# Designing a nanobody against XisI

The target is the XisI protein from Cyanobacteriota, and the binder is a nanobody (VHH).

Target sequence: MDSLDNYYEVIKSILVEYAKLPYAHGKLERKLVIGEDRRNYVLLTVGELKGKRVHSCIVHLEVVGDKIWIHEDGLEDGITDDLLRAGIPQNKIVLGFYLPHIRRYTEFAVN

Starting nanobody: EVQLVESGGGLVQAGGSLRLSCVASGITLDSPLMAWYRQPPGNERDWVATILSDFTNYADSVKGRFTVSRDNAKNTLYLQMNSLEPEDTATYYCWDKDEDIWGQGTLVTVSS

Co-folded model of the target and the binder:
Amino acid sequence: MDSLDNYYEVIKSILVEYAKLPYAHGKLERKLVIGEDRRNYVLLTVGELKGKRVHSCIVHLEVVGDKIWIHEDGLEDGITDDLLRAGIPQNKIVLGFYLPHIRRYTEFAVN
Amino acid sequence: EVQLVESGGGLVQAGGSLRLSCVASGITLDSPLMAWYRQPPGNERDWVATILSDFTNYADSVKGRFTVSRDNAKNTLYLQMNSLEPEDTATYYCWDKDEDIWGQGTLVTVSS
């Protein structure tokens, strides 16, 4: 299994479990959207809360080359630990929500 | 009280097999992500294997020799270790995502 297929199984499995979590209030649900090329993964919150429409991104991961870019991570504990514990090496994760000069001070890849 | 307890470690000859168990108490074992780690003597804790719902993933050094599985009815995570090598000598720990806890570890010693 090449790295893209392995990343797909890992990322999908993690995000499917988050998508199953119930919301306590309102008419909210989570939607997982996976690009056909298996490179973009988006977990959305959609629905209605207190009479207002909700449509927002919780998590956006993108596989670029041999690395997983985290463009958005709104999970309470973050998604990086989930990736590490699923066997994704630290040097294959990029915190895309930071500017490059900030990434140098993290334990993860710069690019 | 929520606990993970590893067992099944011991002394085994190279080429042998062991099955480790990690029994959960105080919770139902239905975490979507659980893992095995090991800490060789004098070294850092290394990732070994993960079960993520129905998907499993393994470190390159153990792929093809180790198998992770779980039995939710018995509240137990397993690590079947075959074709053991002296380099597999370590204390083995299980970890659970939902509670973010580790067990106390079980020692595996593989003699040549």

The site is mostly helical. One part comprises target Asn6, Glu9, Val10, Ser13, Ile14, Glu17, Tyr18 and Lys20; the other comprises Asp82, Arg85, Ala86 and the loop residue Gly87. Numbering runs sequentially along each chain and follows no antibody scheme.

All structures and binding effects here, however plausible, are computed predictions and not measurements. Each trial mutates the running best, initially the starting nanobody, and only improvements are carried forward.

## Trial 1: L33A+L52P

L33A+L52P is predicted to be strongly deleterious. Binder Leu33 in CDR1 rests against target Asp82, and Leu52 in CDR2 covers target Val10, Ser13 and Ile14; the variant cannot be placed reliably. Alanine removes nonpolar surface and proline constrains the backbone, so either could be responsible.

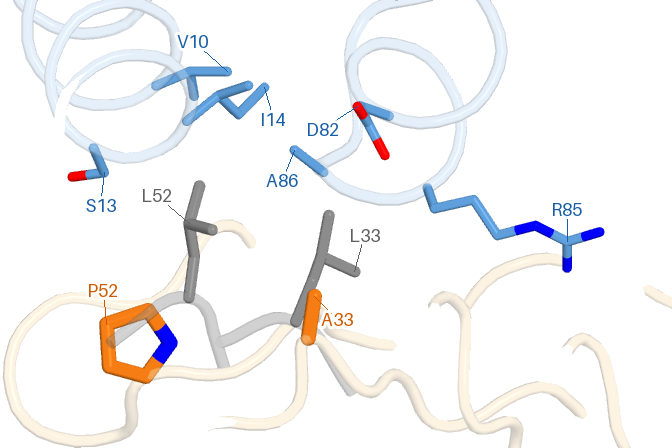
L33A+L52P overlaid on the earlier pose near target Val10, Ser13, Ile14 and Asp82, with old side chains gray, new ones orange and target residues blue. Throughout, dashed lines are the polar contacts of just the one model drawn; the text counts only contacts that most of the models share.

## Trial 2: K97L

K97L gives a much poorer predicted binder. In CDR3, Lys97 forms a salt bridge with target Asp82 and a hydrogen bond with target Tyr18. Leucine can make neither, which probably explains why no dependable binding mode emerges.

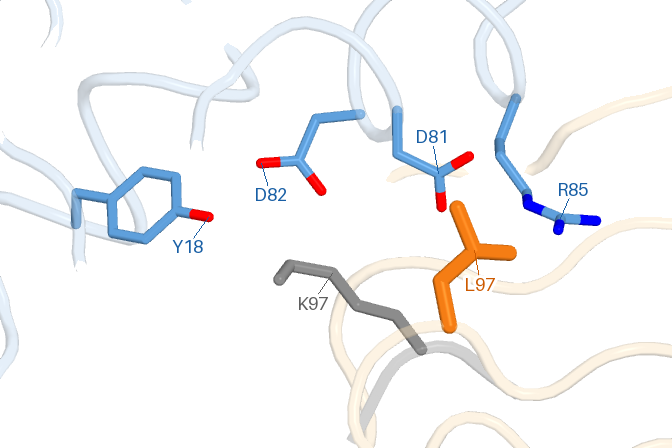
K97L overlaid on the earlier pose, beside target Tyr18 and Asp82.

## Trial 3: D98K

D98K is predicted to be neutral and is not kept. Neither side chain at this CDR3 position steadily touches the target, which may be why charge reversal is tolerated. Elsewhere, binder Phe55 gains contact with target Met1, while binder Leu33 and Leu52 lose target Asp82 and Ile14, respectively.

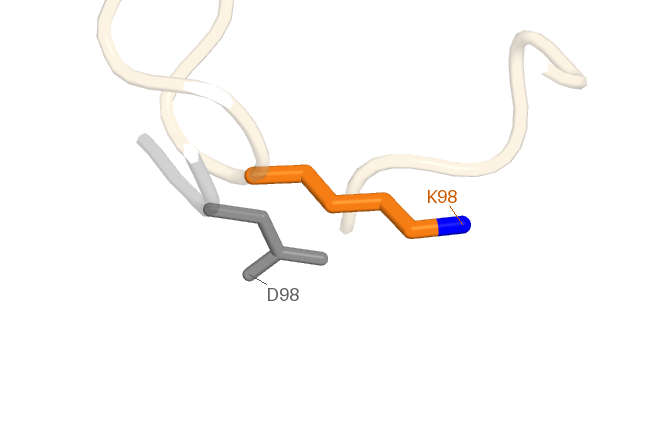
D98K, with no target residue near enough to be drawn.

## Trial 4: T28L+L33F

T28L+L33F is predicted to be strongly beneficial and becomes the running best. Both mutations lie in CDR1. Position 28 has no stable target contact before or after, whereas Phe33 keeps leucine's contact with target Asp82 and adds Arg85 and Ala86. The broader ring plausibly covers the nonpolar parts of these residues better, although the paired change leaves each mutation's share unknown.

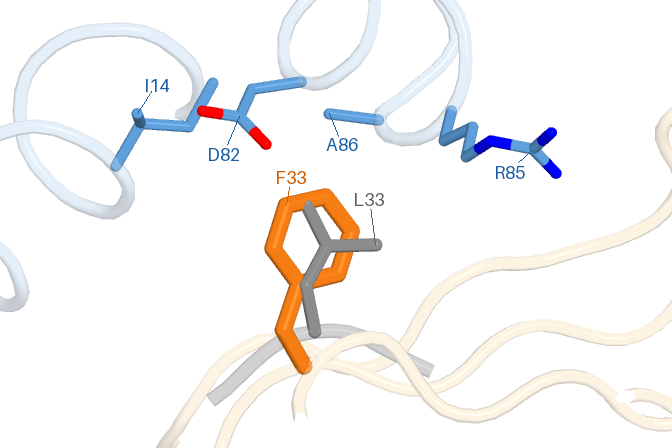
L33F among target Ile14, Asp82, Arg85 and Ala86.

## Trial 5: F55H+N57H

With F55H+N57H, the nanobody is a far poorer predicted binder. In CDR2, Phe55 lies against target Glu9, Val10 and Ser13, while Asn57 hydrogen-bonds to target Asn6 and the Ala86 backbone. The variant's placement is uncertain. Histidine may be too polar to replace phenylalanine, or wrongly shaped to replace asparagine.

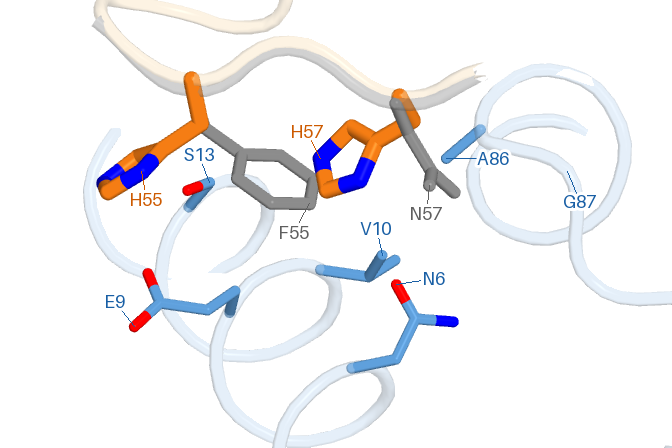
F55H+N57H near target Asn6, Glu9, Val10, Ser13 and Ala86.

## Trial 6: S53A

The predicted effect of S53A is neutral, so serine stays. Ser53 in CDR2 hydrogen-bonds to target Glu17, which alanine only grazes. The bond appears to add little, perhaps because water serves the glutamate equally well.

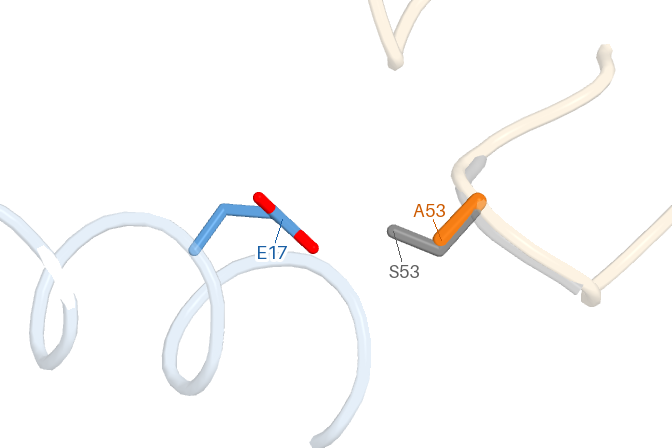
S53A beside target Glu17.

## Trial 7: F33V+F55L

F33V+F55L is predicted to be highly deleterious. Binder Phe33 covers target Asp82, Arg85 and Ala86, and binder Phe55 covers target Glu9, Val10 and Ser13. With both rings replaced, no reliable complex is found. Smaller side chains may leave gaps over either part of the site.

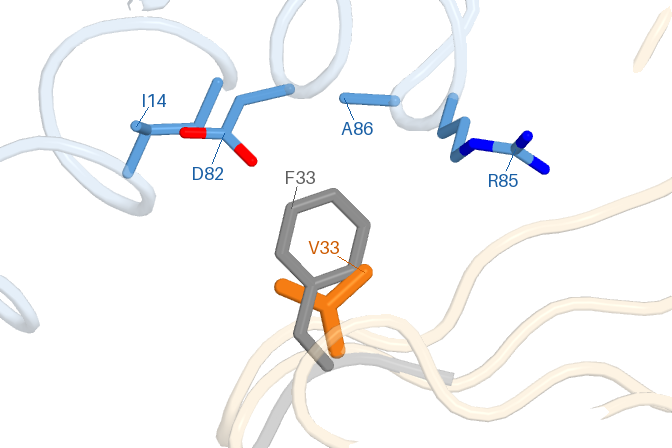
F33V superimposed on the earlier pose, near target Asp82, Arg85 and Ala86.

## Trial 8: P32Y+K97L

P32Y+K97L yields a much poorer predicted binder. Pro32 in CDR1 touches target Glu17, and binder Lys97 pairs with target Asp82; the variant has no well-defined position on the target. K97L was damaging alone in trial 2, so the lost charge could suffice, and the tyrosine's effect remains unknown.

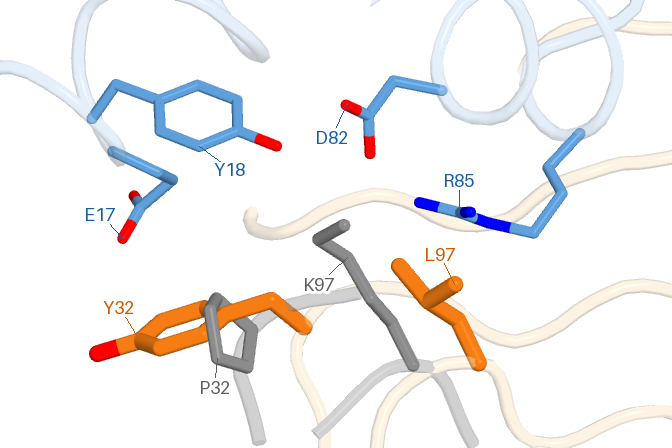
P32Y+K97L with target Glu17, Tyr18, Asp82 and Arg85.

## Trial 9: A35Y+S53E

The prediction for A35Y+S53E is strongly deleterious. Ala35 in CDR1 just brushes target Arg85, and binder Ser53 bonds to target Glu17; the new contacts cannot be assigned with confidence. Since S53A is tolerated, the lost bond is an unlikely cause. Repulsion between glutamates or crowding by tyrosine is more plausible.

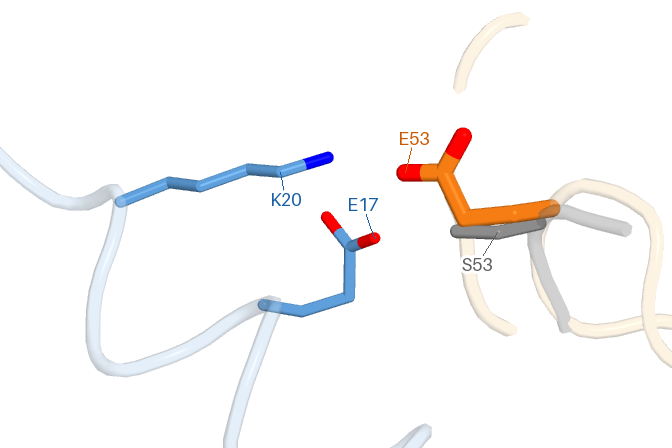
S53E overlaid on the earlier pose, near target Glu17 and Lys20.

## Trial 10: L52F

L52F makes a far poorer predicted binder. The ring retains leucine's contacts with target Ser13 and Ile14 and adds Ala86, while binder Ser53 loses its bond to target Glu17. That bond seems dispensable, so the contacts do not explain the decline. The larger ring may disturb how CDR2 sits.

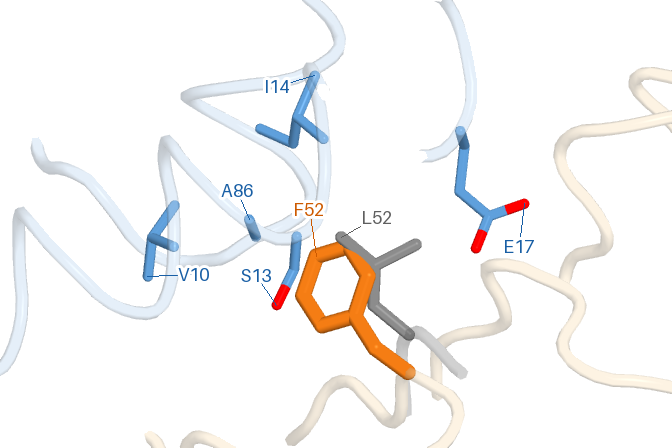
L52F among target Ser13, Ile14, Glu17 and Ala86.

## Trial 11: K97G

K97G is predicted to be severely deleterious. Glycine removes the side chain that pairs with target Asp82, and no trustworthy complex results. As leucine also fares badly here, the likely requirement is lysine's positive charge and reach.

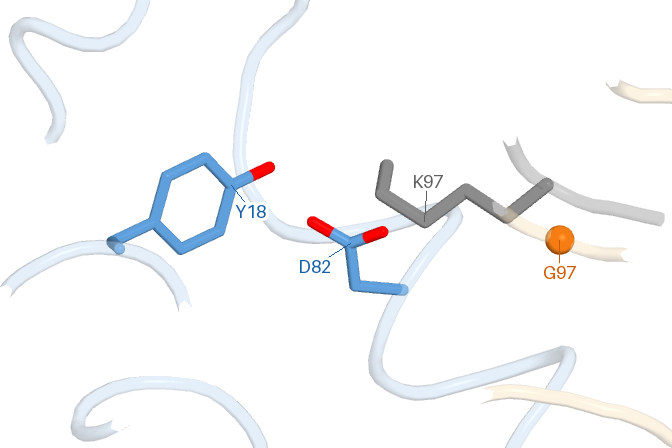
K97G beside target Tyr18 and Asp82.

## Trial 12: F55I

F55I produces a much poorer predicted binder. Isoleucine still meets target Glu9 and Val10 but no longer reaches Ser13. Binder Trp47, Leu52 and Ser53 also lose their respective interactions with target Ala86, Ile14 and Glu17. The flat ring may therefore help seat the surrounding surface, something hydrophobicity alone does not achieve.

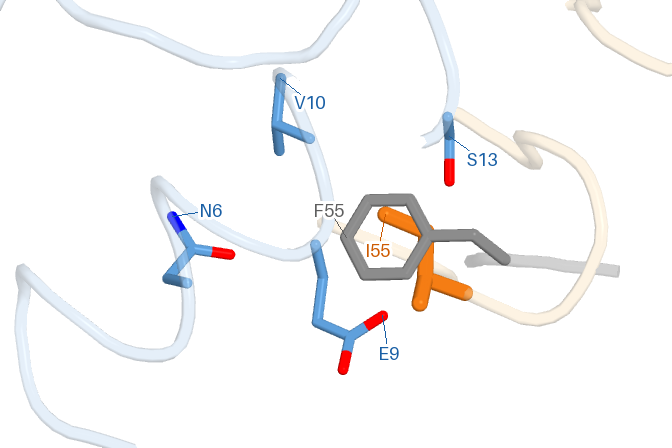
F55I near target Asn6, Glu9, Val10 and Ser13.

## Trial 13: P32L+F33K

P32L+F33K is predicted to be strongly deleterious. Binder Pro32 rests on target Glu17, and binder Phe33 on target Asp82, Arg85 and Ala86; the variant finds no convincing orientation. Lysine might pair with the aspartate, but it sacrifices the ring and brings positive charge near the arginine. Losing proline could also loosen CDR1.

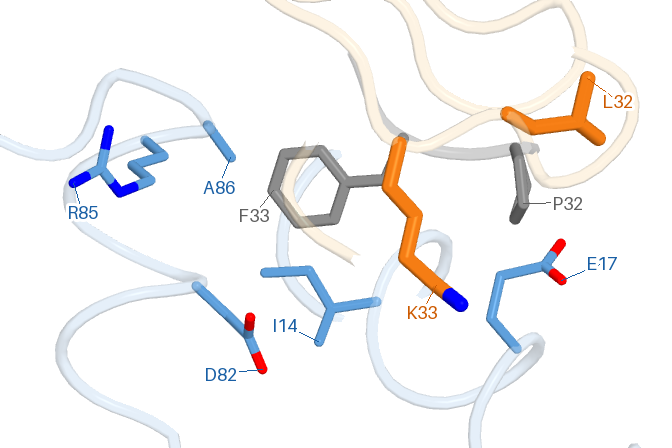
P32L+F33K superimposed on the earlier pose, near target Glu17, Asp82, Arg85 and Ala86.

## Trial 14: T50D

T50D leaves a far poorer predicted binder. Thr50 in CDR2 hydrogen-bonds to the backbone of target Arg85 and touches Ala86. With aspartate, the binding mode is unresolved. A carboxylate cannot donate a hydrogen bond as threonine's hydroxyl can, and burying its charge is probably costly.

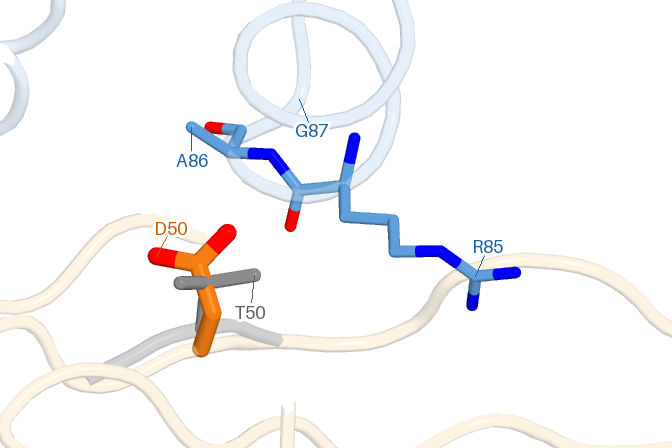
T50D overlaid on the earlier pose, beside target Arg85, Ala86 and Gly87.

## Trial 15: L52I

L52I is predicted to be beneficial and joins T28L+L33F in the running best. Isoleucine keeps the contact with target Ser13 but drops Ile14, and binder Asn57 loses its bond to target Asn6. These losses do not account for the gain. Branching nearer the backbone may simply suit the shape of CDR2.

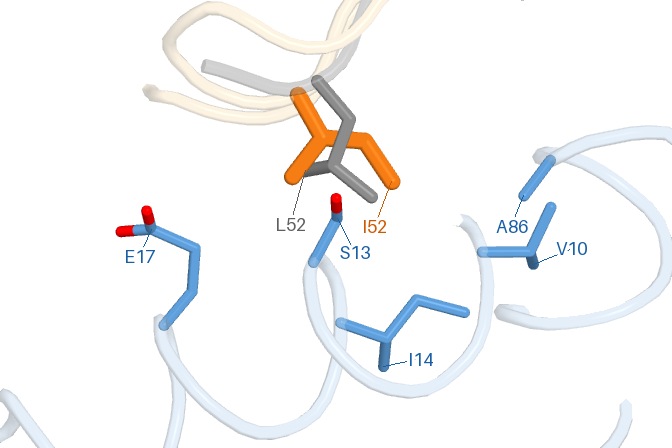
L52I among target Val10, Ser13, Ile14 and Glu17.

## Trial 16: F33W

F33W gives a much poorer predicted binder. In the running best, Phe33 touches target Asp82 and Arg85; tryptophan keeps Asp82 but trades Arg85 for Ile14. Binder Ile52 gains target Glu17, but binder Thr50 loses its packing against target Arg85, and binder Ser53 and Lys97 lose their hydrogen bonds to target Glu17 and Tyr18. The bigger ring seems to displace its neighbours.

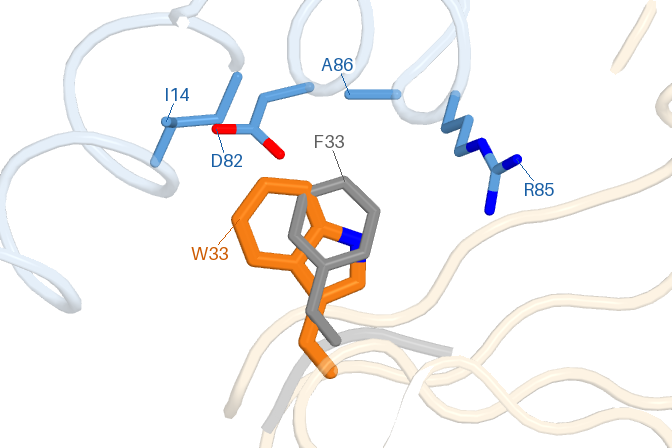
F33W among target Ile14, Asp82, Arg85 and Ala86.

## Trial 17: L29F+I52L

L29F+I52L is predicted to be deleterious. Position 29 in CDR1 makes no lasting target contact with either side chain. Restoring binder Leu52 adds target Ile14 to the Ser13 contact, while binder Thr50 stops packing against target Arg85. The decline agrees with undoing trial 15, though L29F may contribute.

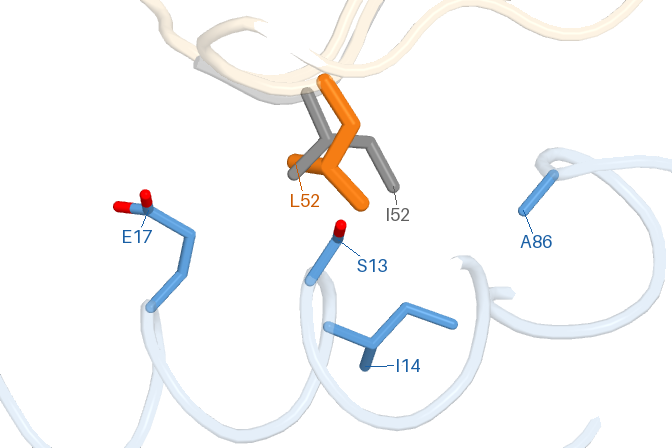
I52L near target Ser13, Ile14, Glu17 and Ala86.

## Trial 18: T50Y

For T50Y, the predicted effect is strongly deleterious. Binder Thr50 nestles against target Arg85 and Ala86 and bonds to the Arg85 backbone, whereas the variant cannot be positioned with confidence. Tyrosine retains a hydroxyl, but on a ring probably too long for this space.

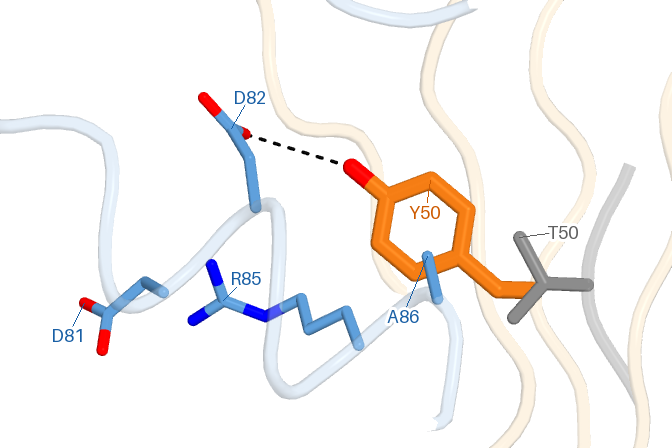
T50Y beside target Asp81, Asp82, Arg85 and Ala86.

## Trial 19: I52T+F55Y

I52T+F55Y results in a far poorer predicted binder. Binder Ile52 touches target Ser13, and binder Phe55 spans target Glu9, Val10 and Ser13; no reliable arrangement is found after mutation. Each change introduces a hydroxyl where the binder was nonpolar, and either might be unfavorable to bury.

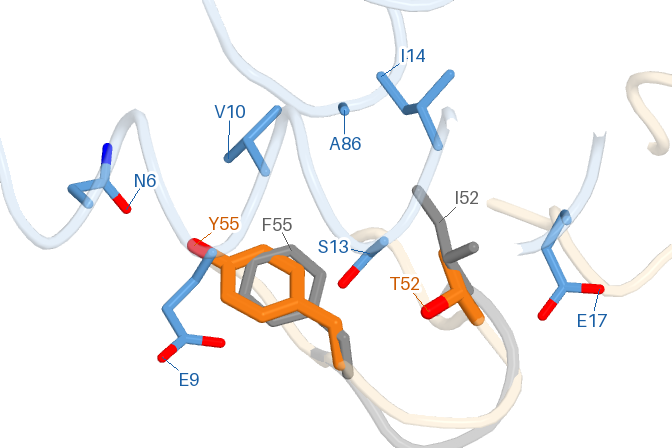
I52T+F55Y overlaid on the earlier pose, near target Glu9, Val10, Ser13 and Ile14.

## The overall best: T28L+L33F+L52I

This design is a far better predicted binder than the starting nanobody, and its interface is modelled with confidence.

Final sequence: EVQLVESGGGLVQAGGSLRLSCVASGILLDSPFMAWYRQPPGNERDWVATIISDFTNYADSVKGRFTVSRDNAKNTLYLQMNSLEPEDTATYYCWDKDEDIWGQGTLVTVSS

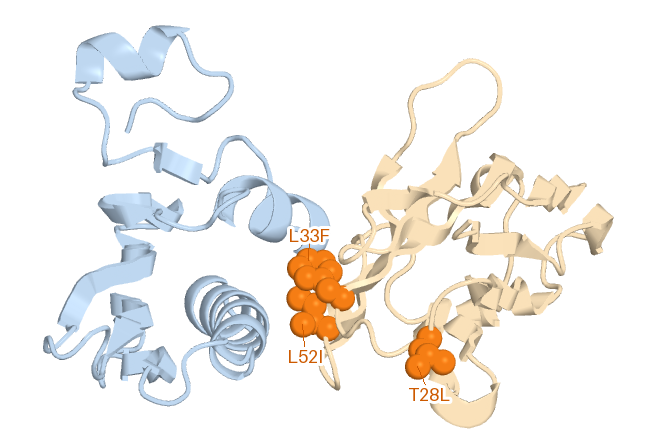
The final complex, with the target pale blue, the binder pale orange and the side chains of T28L+L33F+L52I as orange spheres.

## What XisI wants from a binder

Around target Asp82, Arg85 and Ala86, the predictions favor aromatic packing with well-placed polar groups. Binder Lys97 supplies a positive charge for target Asp82 and a hydrogen bond for Tyr18. Position 50 suits a small, uncharged hydrogen-bond donor, threonine. Position 33 favors phenylalanine, though its gain is seen only together with T28L. Binder Trp47 and Trp95 also engage this region, but remain untested.

Along the target helix bearing Val10 and Ser13, the predictions favor nonpolar side chains of particular shapes: phenylalanine at binder position 55, and isoleucine over leucine at 52. Longer contact lists are no guarantee of improvement, as L52F and L52I show.

The changes to avoid, by these predictions, are removing the charge at binder position 97, placing acid or bulk at 50, oversizing 33 or 52, and giving up the ring at 55. S53A and D98K are tolerated but bring no predicted gain.